# Mutating a minibinder against an SMI1/KNR4 family protein

The target was an SMI1/KNR4 family protein from *Synechococcus elongatus*.

Target sequence: MTDWIENIRAFVEQPEPRFLCSGIGGFREEKKFVARVNNYLHRPPSNEEIKRLKSTTEEPLPEDFLEFYSRFNGITLYQDSRLNTSGFAAVGIYIAPVSDWERLQEEFQAWLELISDEDDDSDWFENALVFGEVPNSGNYFFLSLSGSKKGKIIYFSHDGLEFEEYASGFTEFLDKITLNPAKVLYDLGCYTRYTDGNTDIQWIPESYASGDDPI

Starting binder sequence: SLEKQLMKLYLELYPALRGVGLMDQASQVWDIAMNGGDKEKIQKFFEENKEDLKASKRIQELVAQIREVLAKM

The predicted pose of the binder on its target:
């Protein structure tokens, strides 16, 4: 067992509650909110999902990527507990189960059709495995399987149709998205869902920080 | 182009609808986007889902932007 996967498990299984909240000032027309964060490792993949994982691409997948997915079928981070209500959903980070990769790939391919006239971007996504997203944003994480970006984790932002080398590999990616949650959410644009541009997204009313999660 | 602008807006509206739990509506927008973005279909969608499309300020802004682009076409 590698220590890096246990570090991810320890992060996810922290007993202290965590919260998403609006910054001081909020949106002009929106009420301040506080929502409990859900973090969880997905259950292990089934035998059929393991087979699909190994046959999904012609290119071999990196060993650390395969090692993680052999134990957990992805991970959900910073999920807003208010999902499915008529309110604000703060956006988190979703590393999808293998069965959901096809949806992500289809959505990403639709965005790629908008940039197909720009030849100088093709190096980013020549052979991409889309495994994650900032949910409901149009922004995706993918593993580059060939070319100059092979092995890298690339972040696609639909705003501006931009690509960024987010991490040099999957282990670094998981470390990076768990190291400083407030900064990660800000850098990925998740921040704009529950703060009105105020970068102090760690504001939590004392009543929530000192007590049990409110209902 | 106006066609590209329209497609970008459809692709933004789709996840915005999913984000508020309007999954059937999101699927309808996805189908319209993947089948050429027919102006009559999206306008009918807006009329039939008028109340649901008030679910968030983001959705309302996207609908307004789509209407503006369609008016130029």
């Amino acid at each position: 067992m590698t220590d890096w996967i246990e570090n991810i498990r320890a992060f996810v299984e922290q007993p202290e509650p965590r919260f998403l909240c609006s910054g001081i000032g909020g949106f002009r027309e929106e009420k301040k909110f506080v929502a409990r964060v859900n973090n969880y490792l997905h259950r292990p993949p089934s035998n059929e999902e393991i087979k699909r994982l190994k046959s999904t691409t012609e290119e071999p997948l990196p060993e650390d990527f395969l090692e993680f997915y052999s134990r957990f079928n992805g991970i959900t981070l910073y999920q807003d507990s208010r999902l499915n209500t008529s309110g604000f959903a703060a956006v988190g980070i979703y590393i999808a189960p293998v069965s959901d990769w096809e949806r992500l790939q289809e959505e990403f391919q639709a965005w790629l059709e908008l940039i197909s006239d720009e030849d100088d971007d093709s190096d980013w996504f020549e052979n991409a495995l889309v495994f994650g997203e900032v949910p409901n944003s149009g922004n995706y994480f993918f593993l580059s399987l060939s070319g100059s970006k092979k092995g890298k984790i690339i972040y696609f932002s639909h705003d501006g149709l931009e690509f960024e080398e987010y991490a040099s590999g999957f282990t670094e990616f998981l470390d990076k998205i768990t190291l400083n949650p407030a900064k990660v959410l800000y850098d990925l644009g998740c921040y704009t869902r529950y703060t009105d541009g105020n970068t102090d997204i760690q504001w939590i009313p004392e009543s929530y920080a000192s007590g049990d999660d409110p209902i | 182009s106006l066609e590209k602008q329209l497609m970008k807006l459809y692709l933004e509206l789709y996840p915005a609808l999913r984000g508020v739990g309007l999954m059937d509506q999101a699927s309808q927008v996805w189908d319209i986007a993947m089948n050429g973005g027919d102006k009559e279909k999206i306008q009918k969608f807006f009329e039939e889902n008028k109340e649901d499309l008030k679910a968030s300020k983001r959705i309302q802004e996207l609908v307004a932007q789509i209407r503006e682009v369609l008016a130029k076409m």

Every structure and binding outcome described here was computed, and none was measured.

## The helical contacts around target Trp111

Leu11Tyr + Lys57Tyr underperformed the starting design in silico by a wide margin. Binder Leu11, in helix 1, had rested against target Ala110, Trp111 and Leu114, while Lys57, in helix 4, had no lasting contact. The mutant could not be placed reliably. A larger ring with a polar hydroxyl may have fitted that hydrophobic patch poorly.

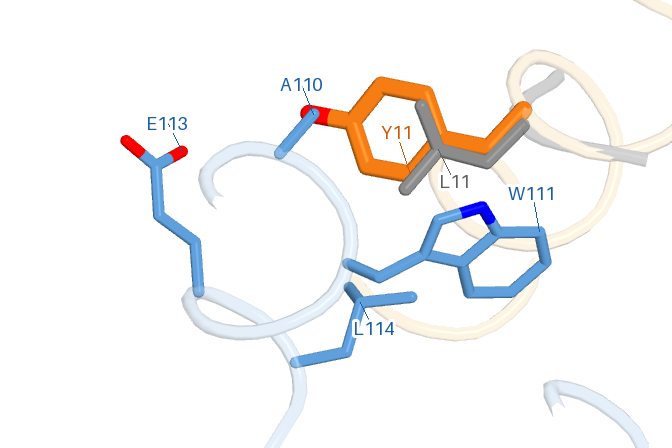
Leu11Tyr beside target Ala110, Trp111 and Leu114, with the old side chain gray, the new one orange and target residues blue. The close-ups each come from a single predicted structure, whose polar contacts are dashed; the description keeps to bonds found in a majority of the models.

With Gly19Arg + Trp30Arg, predicted affinity fell sharply. Binder Gly19 had grazed target Ala89 and Asn136, and Trp30, in helix 2, had lain across target Glu106, Glu107 and Ala110. No dependable binding mode emerged. Arginine could in principle pair with those glutamates, but losing the broad indole surface, or crowding position 19, may have mattered more.

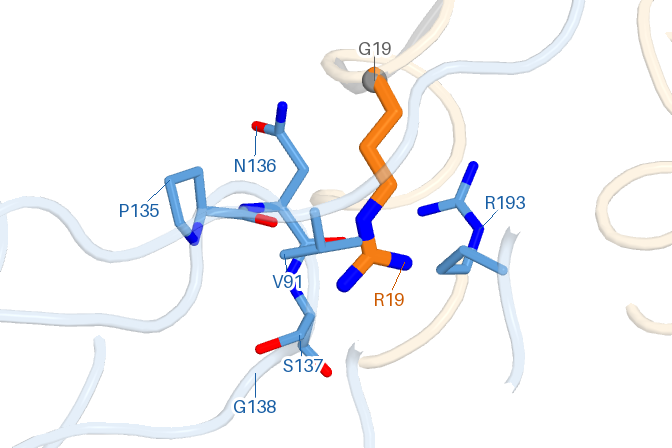
Gly19Arg, overlaid on the earlier pose, near target Asn136, Ser137 and Gly138.

Leu11Phe + Pro15Thr also fell far below the starting design in silico. Phe11 met the same target residues as leucine, and Thr15, like proline, lay against target Asn136. However, binder Glu12 no longer packed against target Trp111. These modest differences did not explain so large a drop.

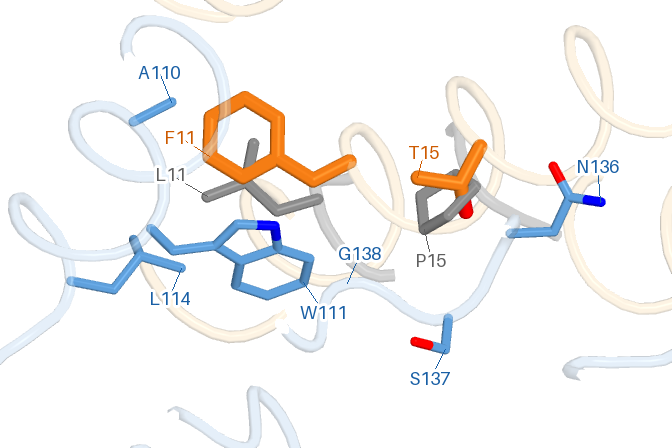
Leu11Phe + Pro15Thr with target Ala110, Trp111, Leu114 and Asn136.

Predicted affinity dropped steeply for Lys4Met + Leu11Phe, which had no trustworthy pose. Binder Lys4 had only brushed target Leu114 and Asp117, whereas Leu11 had been central to the patch. This further setback with a ring at position 11 suggested a shape mismatch, although Met4 could have contributed.

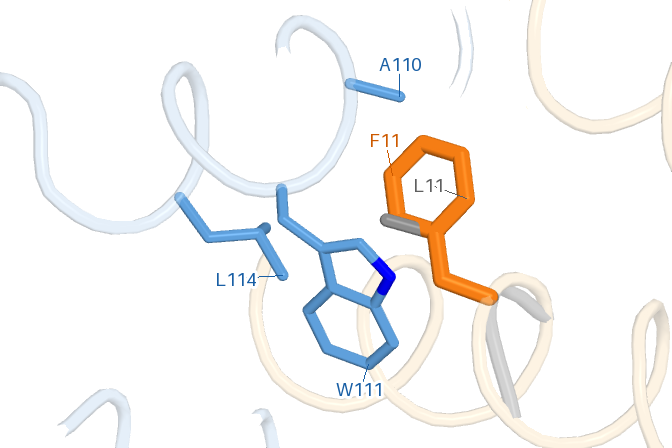
Leu11Phe, overlaid on the earlier pose, beside target Ala110, Trp111 and Leu114.

Lys8Leu + Lys57Glu underperformed heavily in silico. Binder Leu8 touched target Trp111 and Leu114, as lysine had, and position 57 stayed clear of the target, yet the binder shifted. Lysine's long, flexible hydrocarbon stem may have packed better than a branched side chain. Alternatively, the added net negative charge may have been unfavorable against this acidic target.

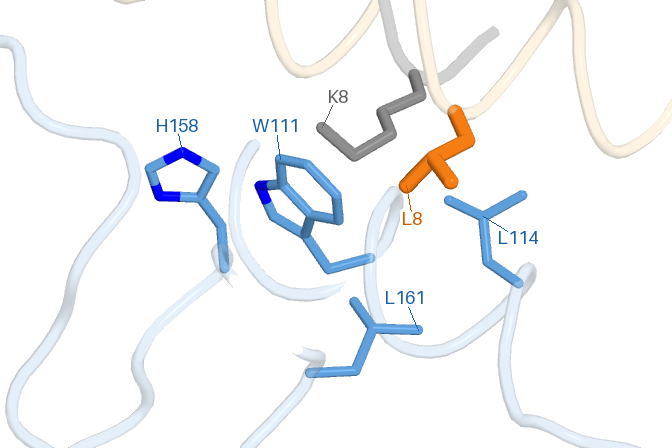
Lys8Leu with target Trp111, Leu114 and His158.

## Helix 1 and the target's Asn136 loop

Pro15Phe + Arg58Asn outperformed the starting design in silico and became the running best. Binder Pro15 had contacted only target Asn136, but Phe15 also reached Glu107, Trp111 and Gly138. Neither residue at position 58 engaged the target steadily. Binder Leu11 lost its packing against target Leu114, and Glu12 its packing against Trp111. The ring's wider coverage may have helped, as may removing a helix-disrupting proline, though neither mutation was tested alone.

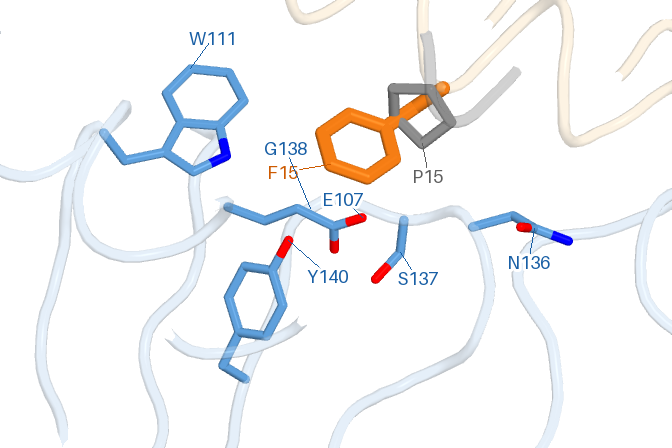
Pro15Phe among target Glu107, Trp111, Asn136 and Gly138.

Leu11Asn + Phe15Tyr lowered predicted affinity greatly relative to the new running best. Asn11 kept target Trp111 but traded Ala110 for Ile115. Tyr15 left target Glu107, gained Ser137 and hydrogen-bonded to Tyr140, while binder Lys4 lost the packing it had by then made against target Leu114. A polar amide on a hydrophobic patch plausibly cost more than the new bond returned.

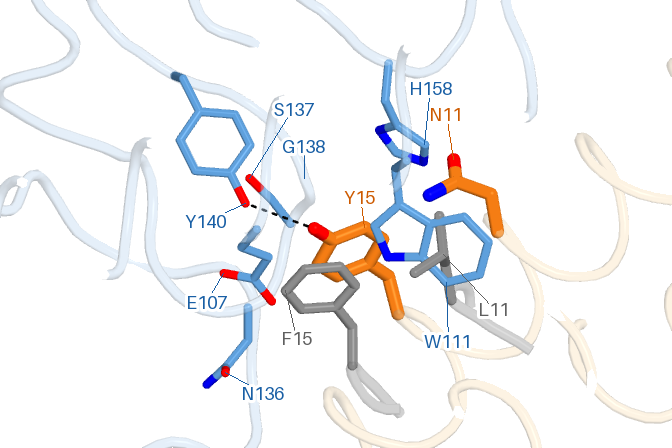
Leu11Asn + Phe15Tyr with target Trp111, Asn136, Ser137 and Tyr140.

Predicted affinity rose with Phe15Asn + Ser27Glu, which became the running best. Asn15 retained only target Asn136 from the ring's contacts, and binder position 27, in helix 2, had no persistent partner before or after. The contacts did not account for the gain, but they showed that broad packing at position 15 was dispensable in this design.

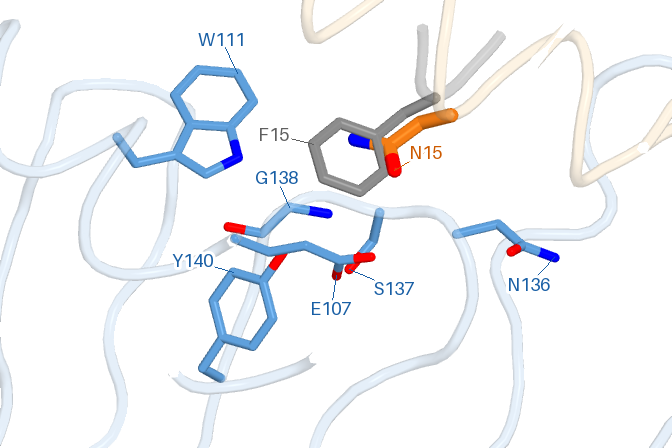
Phe15Asn near target Glu107, Trp111, Asn136 and Gly138.

Leu11Arg + Glu12Ala trailed the running best badly in silico, and its placement was uncertain. Binder Leu11 had covered target Ala110 and Trp111. Glu12, originally hydrogen-bonded to target His158, had by this stage only skimmed that residue and Trp111. Forcing a charged group into the hydrophobic patch was therefore the likelier cause.

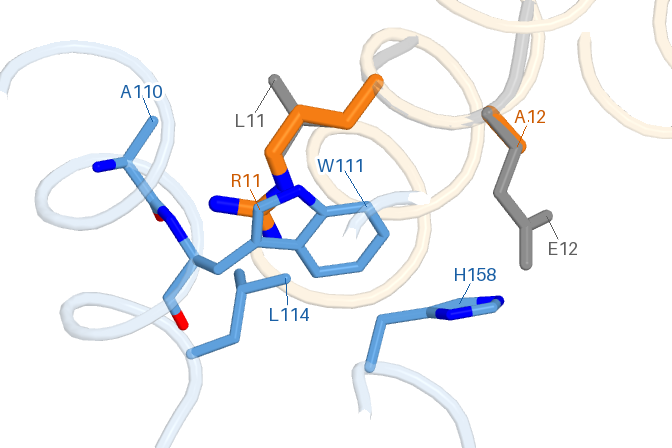
Leu11Arg + Glu12Ala, overlaid on the earlier pose, with target Ala110, Trp111, Leu114 and His158.

## The end of helix 1, the adjoining loop and helix 4

Arg18Tyr + Asn58Ile brought a large fall in predicted affinity. Binder Arg18 had hydrogen-bonded to target Asn136, despite lying near the like-charged target Arg103, whereas Tyr18 scarcely reached Asn136. Binder Asn58 had just grazed target Gly87, while Ile58 packed against target Phe27 and Tyr194. The lost hydrogen bond may have outweighed both the new packing and any relief from charge repulsion.

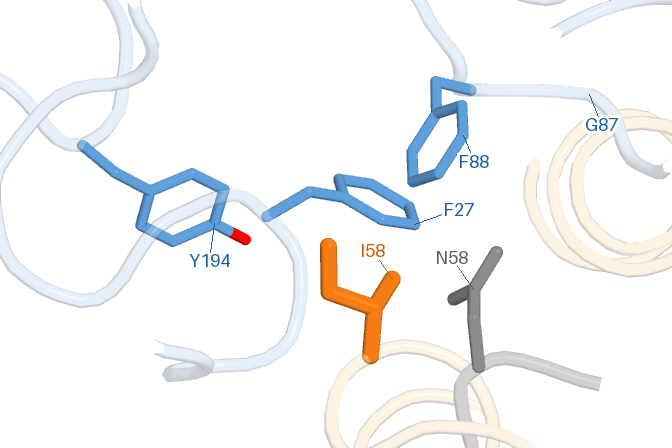
Asn58Ile with target Phe27, Gly87 and Tyr194.

Asn15Leu + Asn58Lys left predicted affinity essentially unchanged, and the running best was kept. Leu15 added target Trp111 to the Asn136 contact, while Lys58 gave up the faint touch on target Gly87. Extra hydrophobic packing at position 15 brought no evident benefit in this pairing.

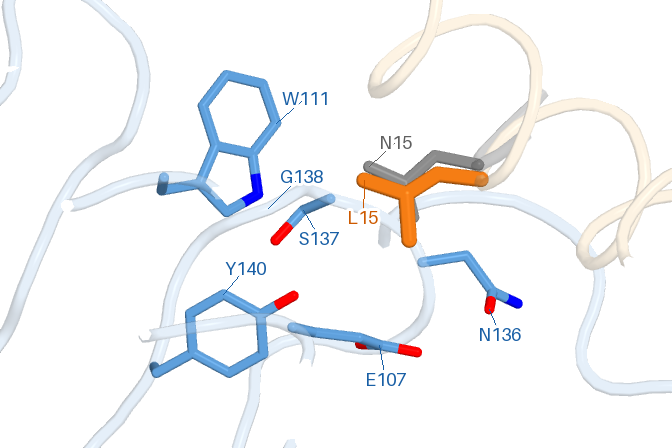
Asn15Leu near target Trp111 and Asn136.

For Asn15Lys + Gly19Glu, predicted affinity fell a long way. Lys15 still lay against target Asn136. Binder Gly19 had lightly touched target Asn84, Ala89 and Asn136, and Glu19 did no more with Phe88, Ala89 and Asn136. Binder Lys4 lost its hold on target Leu114. Either new charge may have been poorly accommodated, or a side chain at position 19 may have nudged the helix.

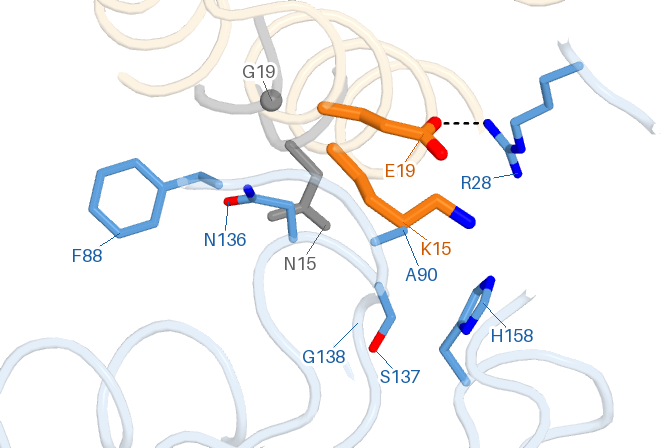
Asn15Lys + Gly19Glu with target Phe88, Asn136 and Ser137.

Asn15His + Gly21Ala performed about level with the running best in silico and was not carried forward. His15 hydrogen-bonded to target Trp111 and Tyr140 and packed against Trp111, Asn136 and Gly138. In the binder's loop, Ala21 lost the backbone hydrogen bond that glycine had made to target Asn84. Gain and loss may have cancelled, or both may have been minor.

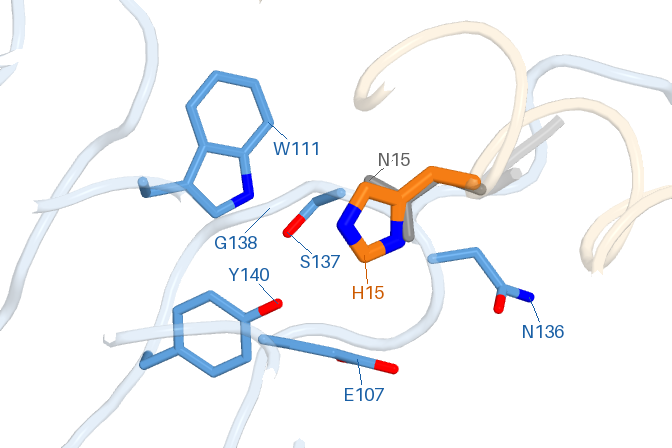
Asn15His among target Trp111, Asn136, Gly138 and Tyr140.

Arg18Thr + Gly21Arg underperformed severely in silico, with no well-defined position on the target. Both replaced residues had made hydrogen bonds, Arg18 to target Asn136 and the Gly21 backbone to target Asn84. Threonine was probably too short to replace the first, and arginine may have disfavored the loop shape needed for the second.

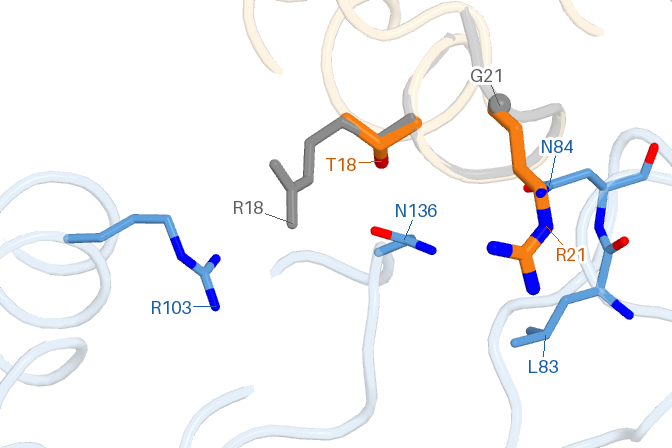
Arg18Thr + Gly21Arg, overlaid on the earlier pose, near target Asn84, Arg103 and Asn136.

Leu11Phe + Asn58Asp reduced predicted affinity substantially. Phe11 reached target Leu114 as well as Ala110 and Trp111, but the binder moved, and its Met7 and Lys8 both came away from Leu114. Asp58 lost the slight contact with target Gly87. The ring appeared to gain packing at its neighbors' expense, although the added charge could also have counted.

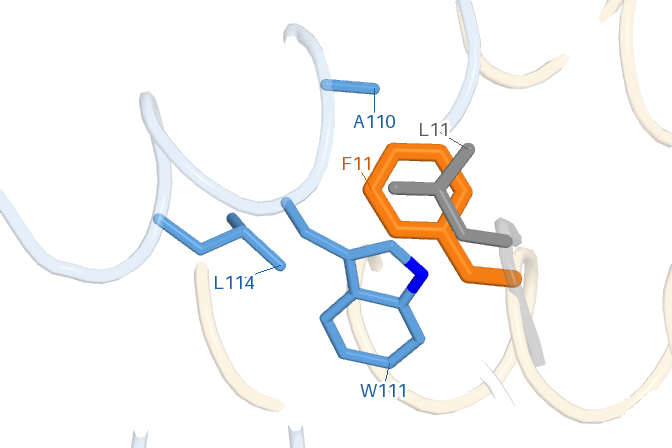
Leu11Phe against target Ala110, Trp111 and Leu114.

## The interface as a whole

The best design carried Pro15Asn + Ser27Glu + Arg58Asn. It far outperformed the starting design in silico, and its interface was predicted with confidence.

Final binder sequence: SLEKQLMKLYLELYNALRGVGLMDQAEQVWDIAMNGGDKEKIQKFFEENKEDLKASKNIQELVAQIREVLAKM

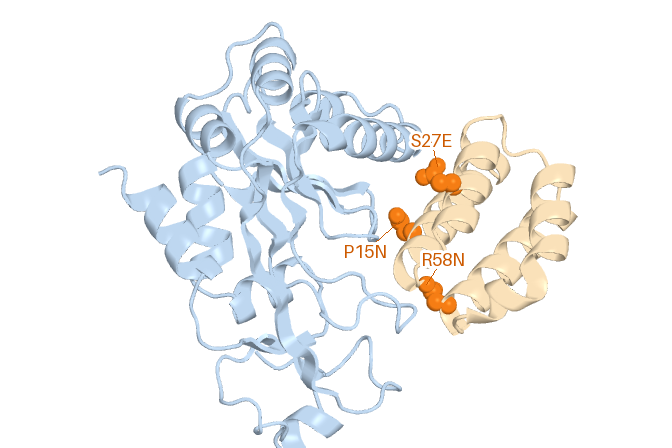
The final complex, with the target pale blue, the binder pale orange and the side chains at positions 15, 27 and 58 as orange spheres.

The predictions favor a binder that covers target Ala110, Trp111 and Leu114 with aliphatic surface, supplied here by Leu11, Met7 and the stems of Lys4 and Lys8. Aromatic residues belong alongside, with binder Tyr14 packing and hydrogen-bonding to target Glu107, and Trp30 spanning target Glu106, Glu107 and Ala110.

At the polar edge, the models favor binder Arg18 for its hydrogen bond to target Asn136, with glycine at position 19. Binder Gly21 bonds to target Asn84, though a mutant with alanine there held level. Position 15 appears permissive, with asparagine, leucine and histidine all occurring in comparable designs. Binder Glu27 and Asn58 accompanied the gains without a clear role in binding.

The predictions argue against aromatic, polar or charged replacements for Leu11, against replacing Arg18 or Trp30, and against long, charged side chains at position 19. Because every mutation came with a partner, these are inferences, firmest at position 11. Above all, they favor preserving the fit of helix 1 over simply adding contacts.